# Reading a glycine-rich patch: a nanobody against a DUF2190 family protein

A single tyrosine stands out on this patch of the target, a ring with a polar tip set among glycines that offer little but backbone. The target is a DUF2190 family protein from Hyphomicrobiales, and the binder is a nanobody. Both sequences are numbered straight along the chain, so the nanobody's numbers follow no antibody scheme.

Target: MRNFIQPGKVITAVAPSGGVVSGGFYKIGAFFGIATTTKAVGENFELDISGGVYELPKTSAEGWAFGDTIYATSGGLMTTVSSGNTKVGTAAAIAANPSGSGLVKLNNNF

Starting nanobody: QVQLQESGGGLVQAGGSLRLSCAASGNIDALFLMGWYRQAPGKEREFVAAIFSSGRTNYADSVKGRFTISRDNAKNTVYLQMNSLKPEDTAVYYCASLYQKYWGQGTQVTVSS

Predicted complex (target, then binder):
Amino acid sequence: MRNFIQPGKVITAVAPSGGVVSGGFYKIGAFFGIATTTKAVGENFELDISGGVYELPKTSAEGWAFGDTIYATSGGLMTTVSSGNTKVGTAAAIAANPSGSGLVKLNNNF
Amino acid sequence: QVQLQESGGGLVQAGGSLRLSCAASGNIDALFLMGWYRQAPGKEREFVAAIFSSGRTNYADSVKGRFTISRDNAKNTVYLQMNSLKPEDTAVYYCASLYQKYWGQGTQVTVSS
């Protein structure tokens, strides 16, 4: 396949201000996913965009039902509020109100 | 908002130990991922260690085996135990939270040879 470059489950991106930590959730432009490496600002890092179910920080004063649409704030906090936030996936479990984290099936599609 | 206050810095001889503390207050959602960074004069801020709310940790290669990050969720406090200190560990140490969105003001660590 002449135009195949790579599988597209993990992409190389440039670490933003503050760097990245392996296991953390990051938005890089329109991409979002989980950093697989720890890198300083300006260094190349690998972002897993393949999806999966992850425990991610959430807005504390929200309860989630299984299957709720989940968005990310600009600061990387998961929420059920769509306005001003990026759609990133689906609640993979109930989350209590309040609770600090929840299970999110990340959706890598636009 | 989140407020982060570092403490425990100081002057120590090479081979010595220090324990840094980072007390966090405010929105607990930001405590999911806490970390320590450091900046020496004339250098960029660099990663030292991070700890997730689950207890999972990551370390920079330069500190593995010498530094230990830990947390006390009941006190909203993160610790950095620094052993076998070297002059090259001299820096201002910063606490950070929520994917490096919030930062403390820093605590000076000076390691004399």

That tyrosine is the target's Y26. In the starting model, the binder's Q100 hydrogen-bonds to it and the binder's Y99 packs against it, both from CDR3. CDR1 and CDR2 cover the target's surroundings, from V21 to G24 and from E55 to S60. The structures and the verdicts below are all computed, and no experiment stands behind them.

Each trial made one edit to the current lead, the best design so far.

## Trial 1: F to L at position 52

F to L at position 52 was expected to weaken binding badly, so the start remained the current lead. F52 sits in CDR2, where its ring lay against the target's G23 and G24. With leucine, the model could not settle on a way for the binder to dock, leaving no new contacts to read. Perhaps leucine, smaller and without a flat ring, covers bare glycine less well.

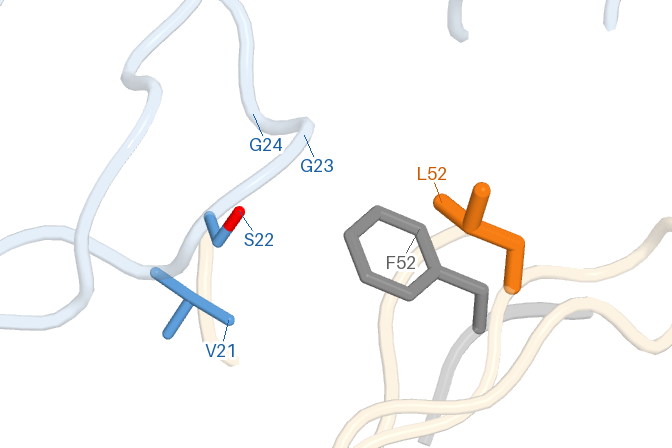
F to L at position 52 near the target's V21, S22, G23 and G24, with the old side chain in gray, the new one in orange and the target's residues in blue. In every panel, a dashed line is a polar contact in that particular model; some don't hold up in repeat predictions, and the text doesn't count them.

## Trial 2: F to L at position 32

Assessed with F to L at position 32, the binder was predicted to fall far short of the current lead, which stayed in place. F32, in CDR1, had packed against the target's E55, L56, P57 and S101. No dependable docking emerged for the leucine version. Leucine is still greasy, so the likelier loss is the breadth of the aromatic ring.

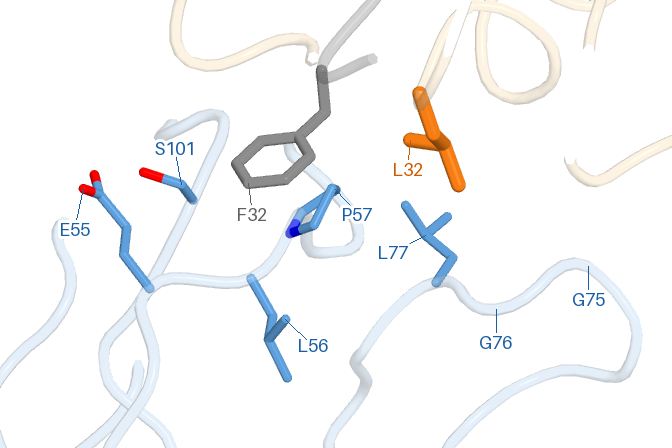
F to L at position 32, with the target's E55, L56, P57, G75, G76, L77 and S101.

## Trial 3: F to T at position 52

With F to T at position 52 in place, the binder appeared in the model to do far worse than the current lead, and the edit was dropped. This is the CDR2 position that rests on the target's G23 and G24. Threonine is small and partly polar, so it probably gives up most of the phenylalanine's greasy surface. Again the prediction offered no trustworthy placement.

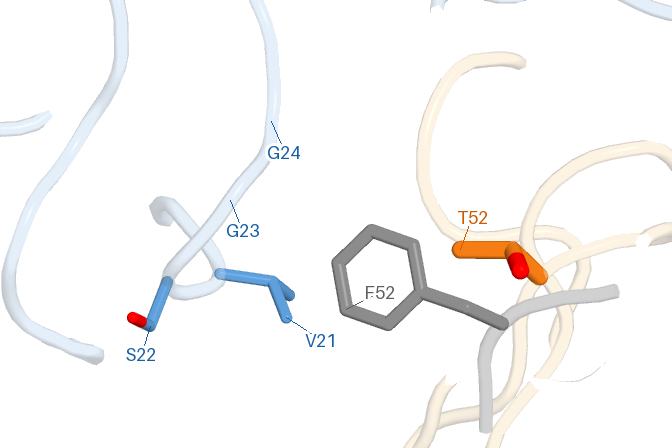
F to T at position 52, with the target's V21, S22, G23 and G24.

## Trial 4: N to Q at position 58

Set against the current lead, N to Q at position 58 came out much worse in the prediction, and the lead did not change. N58, late in CDR2, had touched the target's V21 while its side chain hydrogen-bonded to the backbone of S22. Glutamine carries the same amide on a longer arm, and that extra length may not fit here. The modelled docking was too uncertain to show where the amide went.

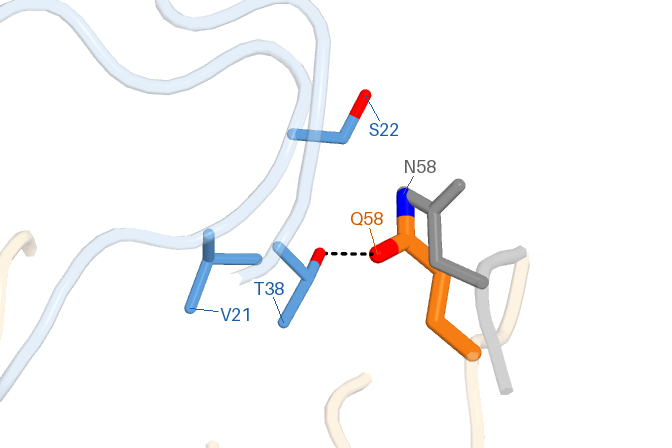
N to Q at position 58, with the target's V21, S22 and T38.

## Trial 5: D to G at position 29

Our model suggested that D to G at position 29 improves recognition of the target, and the edit became part of the current lead. D29, in CDR1, had packed against the target's T59, S60 and L77, with a side-chain hydrogen bond to the backbone of S60. Glycine gave all that up, keeping only light contact with the target's P57, K58, L77 and G100. Elsewhere, the binder's L98 now packed against the target's L77, and its K101 against G75. Losing a bulky, charged side chain may have let CDR3 sit closer, though the contacts alone do not prove it.

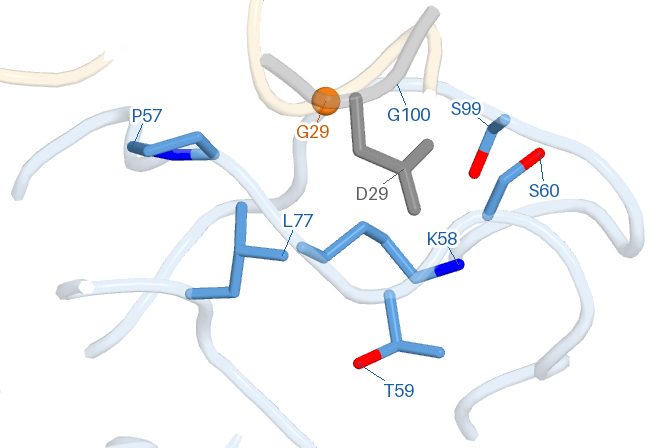
D to G at position 29, with the target's P57, K58, T59, S60, L77, S99 and G100.

## Trial 6: K to Y at position 101

K to Y at position 101 was expected to weaken binding, so the lead kept its lysine. In CDR3, K101 had packed against the target's G75 and hydrogen-bonded through its side chain to the backbone of S74. Tyrosine held on to G75 but lost the hydrogen bond, and the binder's L33 also let go of the target's V21. The lost polar contact is a plausible cause, with the shift at L33 perhaps adding to it.

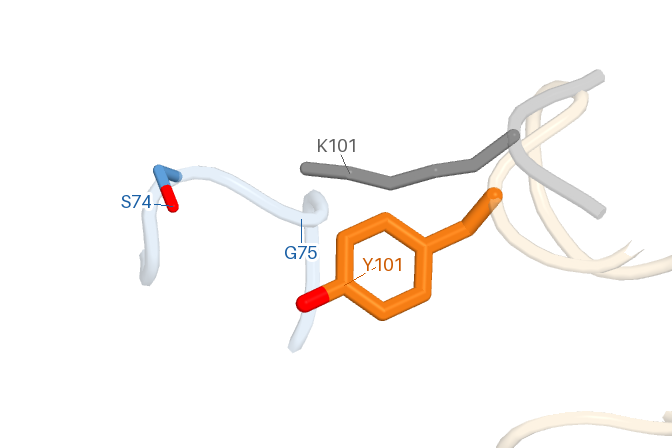
K to Y at position 101, with the target's S74 and G75.

## Trial 7: N to T at position 58

Assessed with N to T at position 58, the binder was predicted to perform about like the current lead, and asparagine was kept. The side-chain hydrogen bond to the backbone of the target's S22 disappeared, leaving threonine in glancing contact with V21 and T38. That bond therefore seems to add little. Threonine is also compact, unlike the longer glutamine of trial 4, so size may matter more here than the amide.

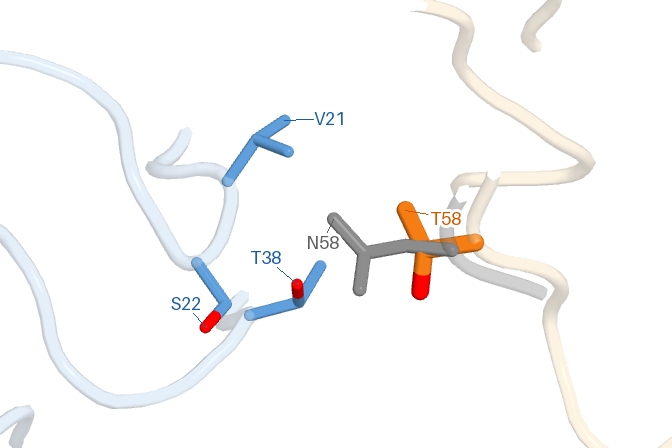
N to T at position 58, with the target's V21, S22 and T38.

## Trial 8: K to N at position 101

With K to N at position 101 in place, the binder appeared in the model to do far worse than the current lead, which went forward unchanged. The lysine's contacts were those of trial 6: packing against the target's G75 and a hydrogen bond to the backbone of S74. Asparagine is polar but much shorter and uncharged, so it may not reach. No firm docking was predicted that could confirm this.

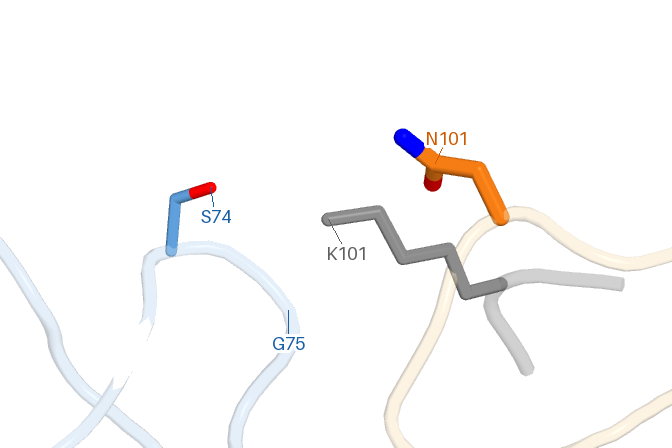
K to N at position 101, with the target's S74 and G75.

## Trial 9: F to D at position 52

Compared with the current lead, F to D at position 52 was predicted to be much worse, and F52 stayed. The edit swaps a greasy ring for a small negative charge over the target's G23 and G24. Those glycines have no side chains to answer a charge, which probably makes aspartate a poor replacement. The model found no convincing placement for this version either.

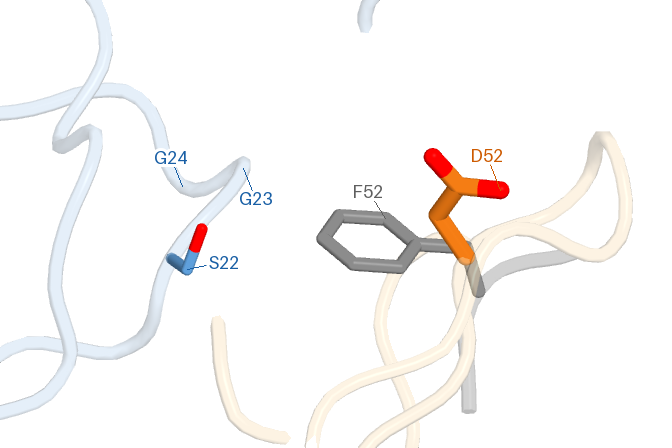
F to D at position 52, with the target's S22, G23 and G24.

## Trial 10: F to L at position 32, on the newer lead

Our model suggested that F to L at position 32 strongly hinders recognition of the target, and the lead was left alone. This repeated trial 2, now with G29 in the same CDR1 loop. F32 still packed against the target's E55, L56, P57 and S101, and the leucine version again had no settled docking. The need for a ring at this position does not seem to depend on having D29 nearby.

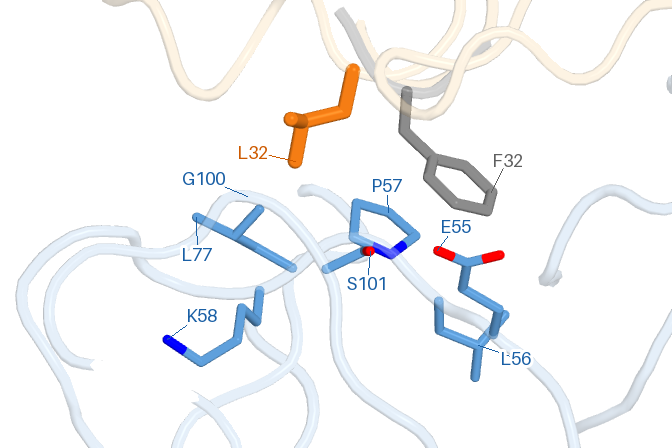
F to L at position 32, with the target's E55, L56, P57, K58, L77, G100 and S101.

## Trial 11: A to P at position 50

A to P at position 50 was expected to weaken binding severely, so alanine remained in the lead. A50, at the start of CDR2, made only slight contact with the target's V21, too little to explain so large a drop. Proline stiffens the backbone and removes its N–H, so the harm may lie in the shape of the binder's own loop. With no reliable pose, that remains a guess.

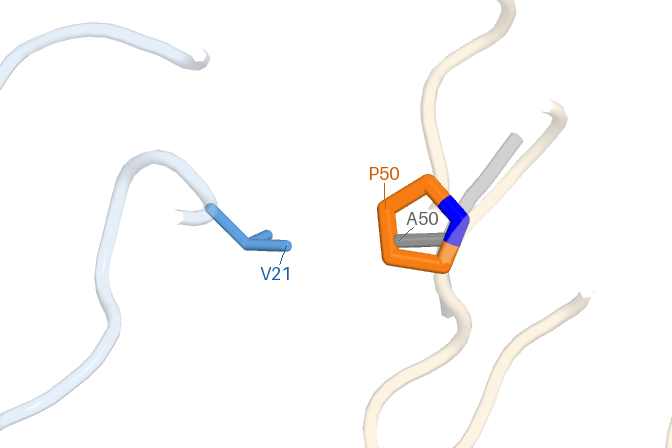
A to P at position 50, with the target's V21.

## Trial 12: Y to W at position 99

Assessed with Y to W at position 99, the binder was predicted to outperform the current lead, and tryptophan was carried forward. Y99, in CDR3, had packed against the target's G24, F25, Y26, P57 and G76. Tryptophan kept every one of those contacts and added a side-chain hydrogen bond to the backbone of G76. A larger aromatic surface with a polar N–H suits a site that mixes rings with exposed backbone, which may be why it helped.

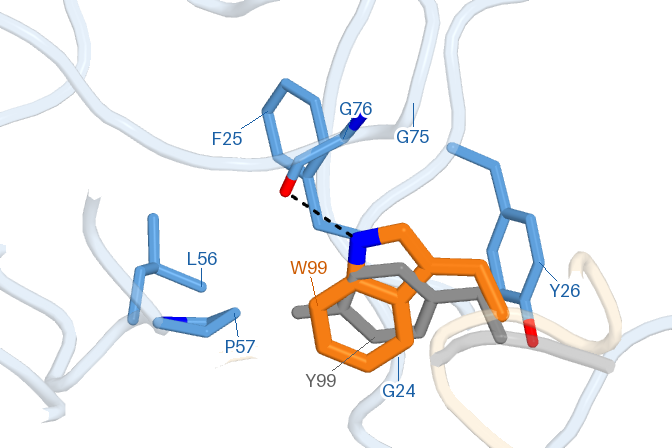
Y to W at position 99, with the target's G24, F25, Y26, L56, P57, G75 and G76.

## Trial 13: F to V at position 32

With F to V at position 32 in place, the binder appeared in the model to fall far behind the current lead, and phenylalanine stayed. Valine is smaller than the leucine already tried, and it too lacks a ring to spread over the target's E55, L56, P57 and S101. That probably leaves the patch underfilled. The predicted docking was again too unsure to interpret.

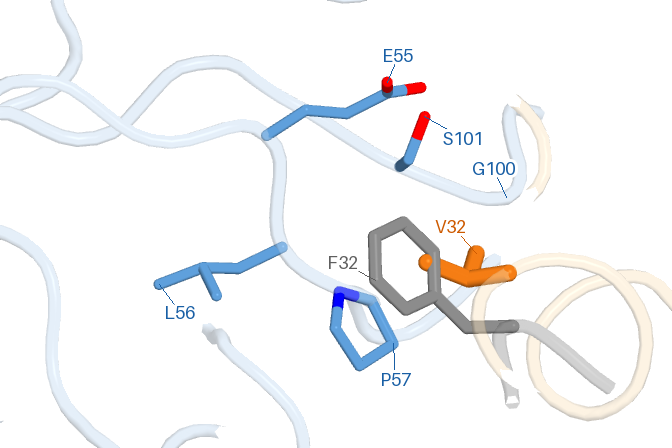
F to V at position 32, with the target's E55, L56, P57, G100 and S101.

## Trial 14: G to S at position 29

Measured against the current lead, G to S at position 29 came out better in the prediction and became part of the lead. The glycine had only grazed the target's P57, K58, L77 and G100. Serine's side chain formed a hydrogen bond to the backbone of K58. A small, uncharged polar group probably gains that contact without bringing back the bulk or charge of the original aspartate.

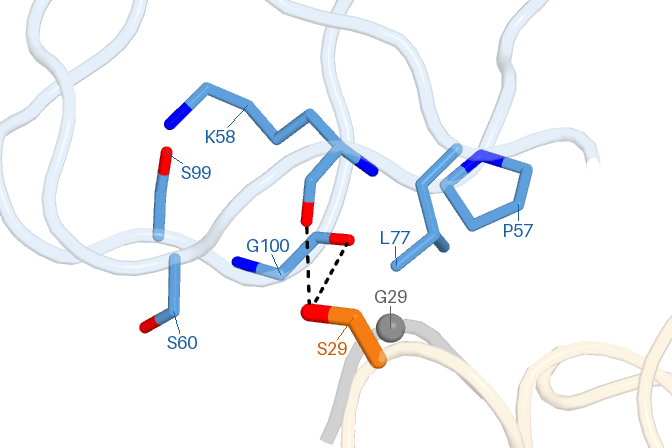
G to S at position 29, with the target's P57, K58, S60, L77, S99 and G100.

## Trial 15: S to R at position 54

Our model suggested that S to R at position 54 does not noticeably affect recognition of the target, so serine was kept. S54, in CDR2, had no steady contact with the target. Arginine reached the target's E55, packing against it and forming a salt bridge. On paper that is a gain, but pinning down a long, flexible, well-hydrated side chain has a cost, which may cancel it.

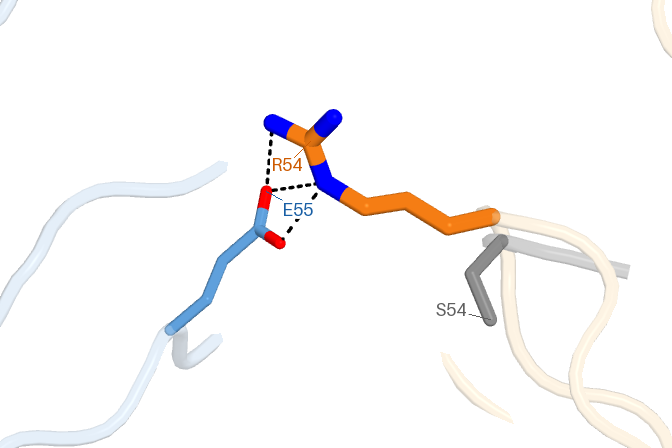
S to R at position 54, with the target's E55.

## Trial 16: S to T at position 29

S to T at position 29 was expected to weaken binding, so S29 stayed in the lead. Threonine has the same hydroxyl as serine plus one methyl group. In the model it packed against the target's S60 and G100 but lost the hydrogen bond to the backbone of K58. The extra methyl may be enough to disturb that small polar contact.

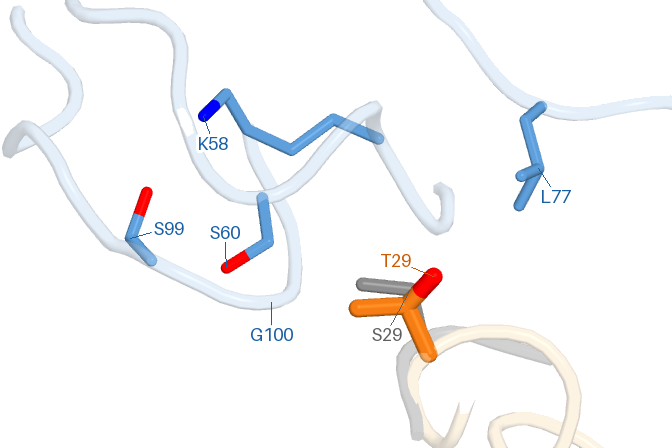
S to T at position 29, with the target's K58, S60, L77, S99 and G100.

## The final design

The best design overall is the lead from trial 14, which differs from the start by D to S at position 29 (by way of glycine) and Y to W at position 99. It is predicted to be far better than the starting nanobody.

Final nanobody: QVQLQESGGGLVQAGGSLRLSCAASGNISALFLMGWYRQAPGKEREFVAAIFSSGRTNYADSVKGRFTISRDNAKNTVYLQMNSLKPEDTAVYYCASLWQKYWGQGTQVTVSS

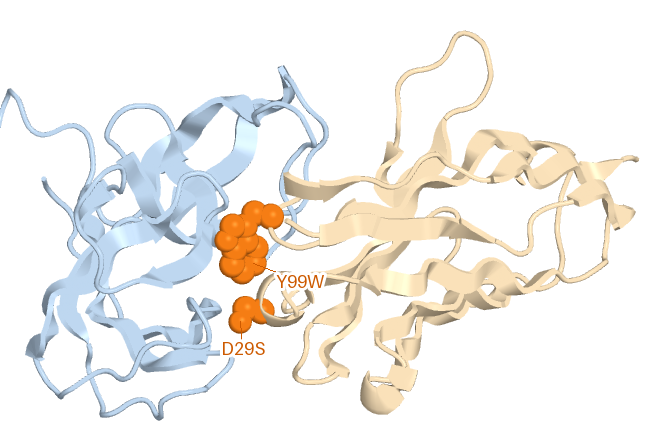
The whole final complex, with the target in pale blue, the binder in pale orange and the side chains that differ from the start as orange spheres.

## What this target wants from a binder

The predictions favor aromatic side chains at three binder positions. F32 covers the target's E55, L56, P57 and S101, and neither leucine nor valine could stand in for it. F52 sits over the glycines at G23 and G24, where leucine, threonine and aspartate all failed badly in the model. At position 99, tryptophan was favored over tyrosine beside the target's F25 and Y26.

Around those rings, the predictions favor modest polar groups that fit closely. Serine did best at position 29, ahead of glycine and threonine, and glycine had already improved on aspartate. Position 58 accepted asparagine or threonine but not the longer glutamine. Lysine was preferred at 101 over tyrosine and, by a wider margin, asparagine.

The predictions advise against shrinking the rings at 32 and 52, placing a charge over the glycines, or putting proline at position 50. They also caution against counting contacts as gains in themselves: the salt bridge from R54 to the target's E55 brought no expected benefit, and losing N58's hydrogen bond carried no clear cost.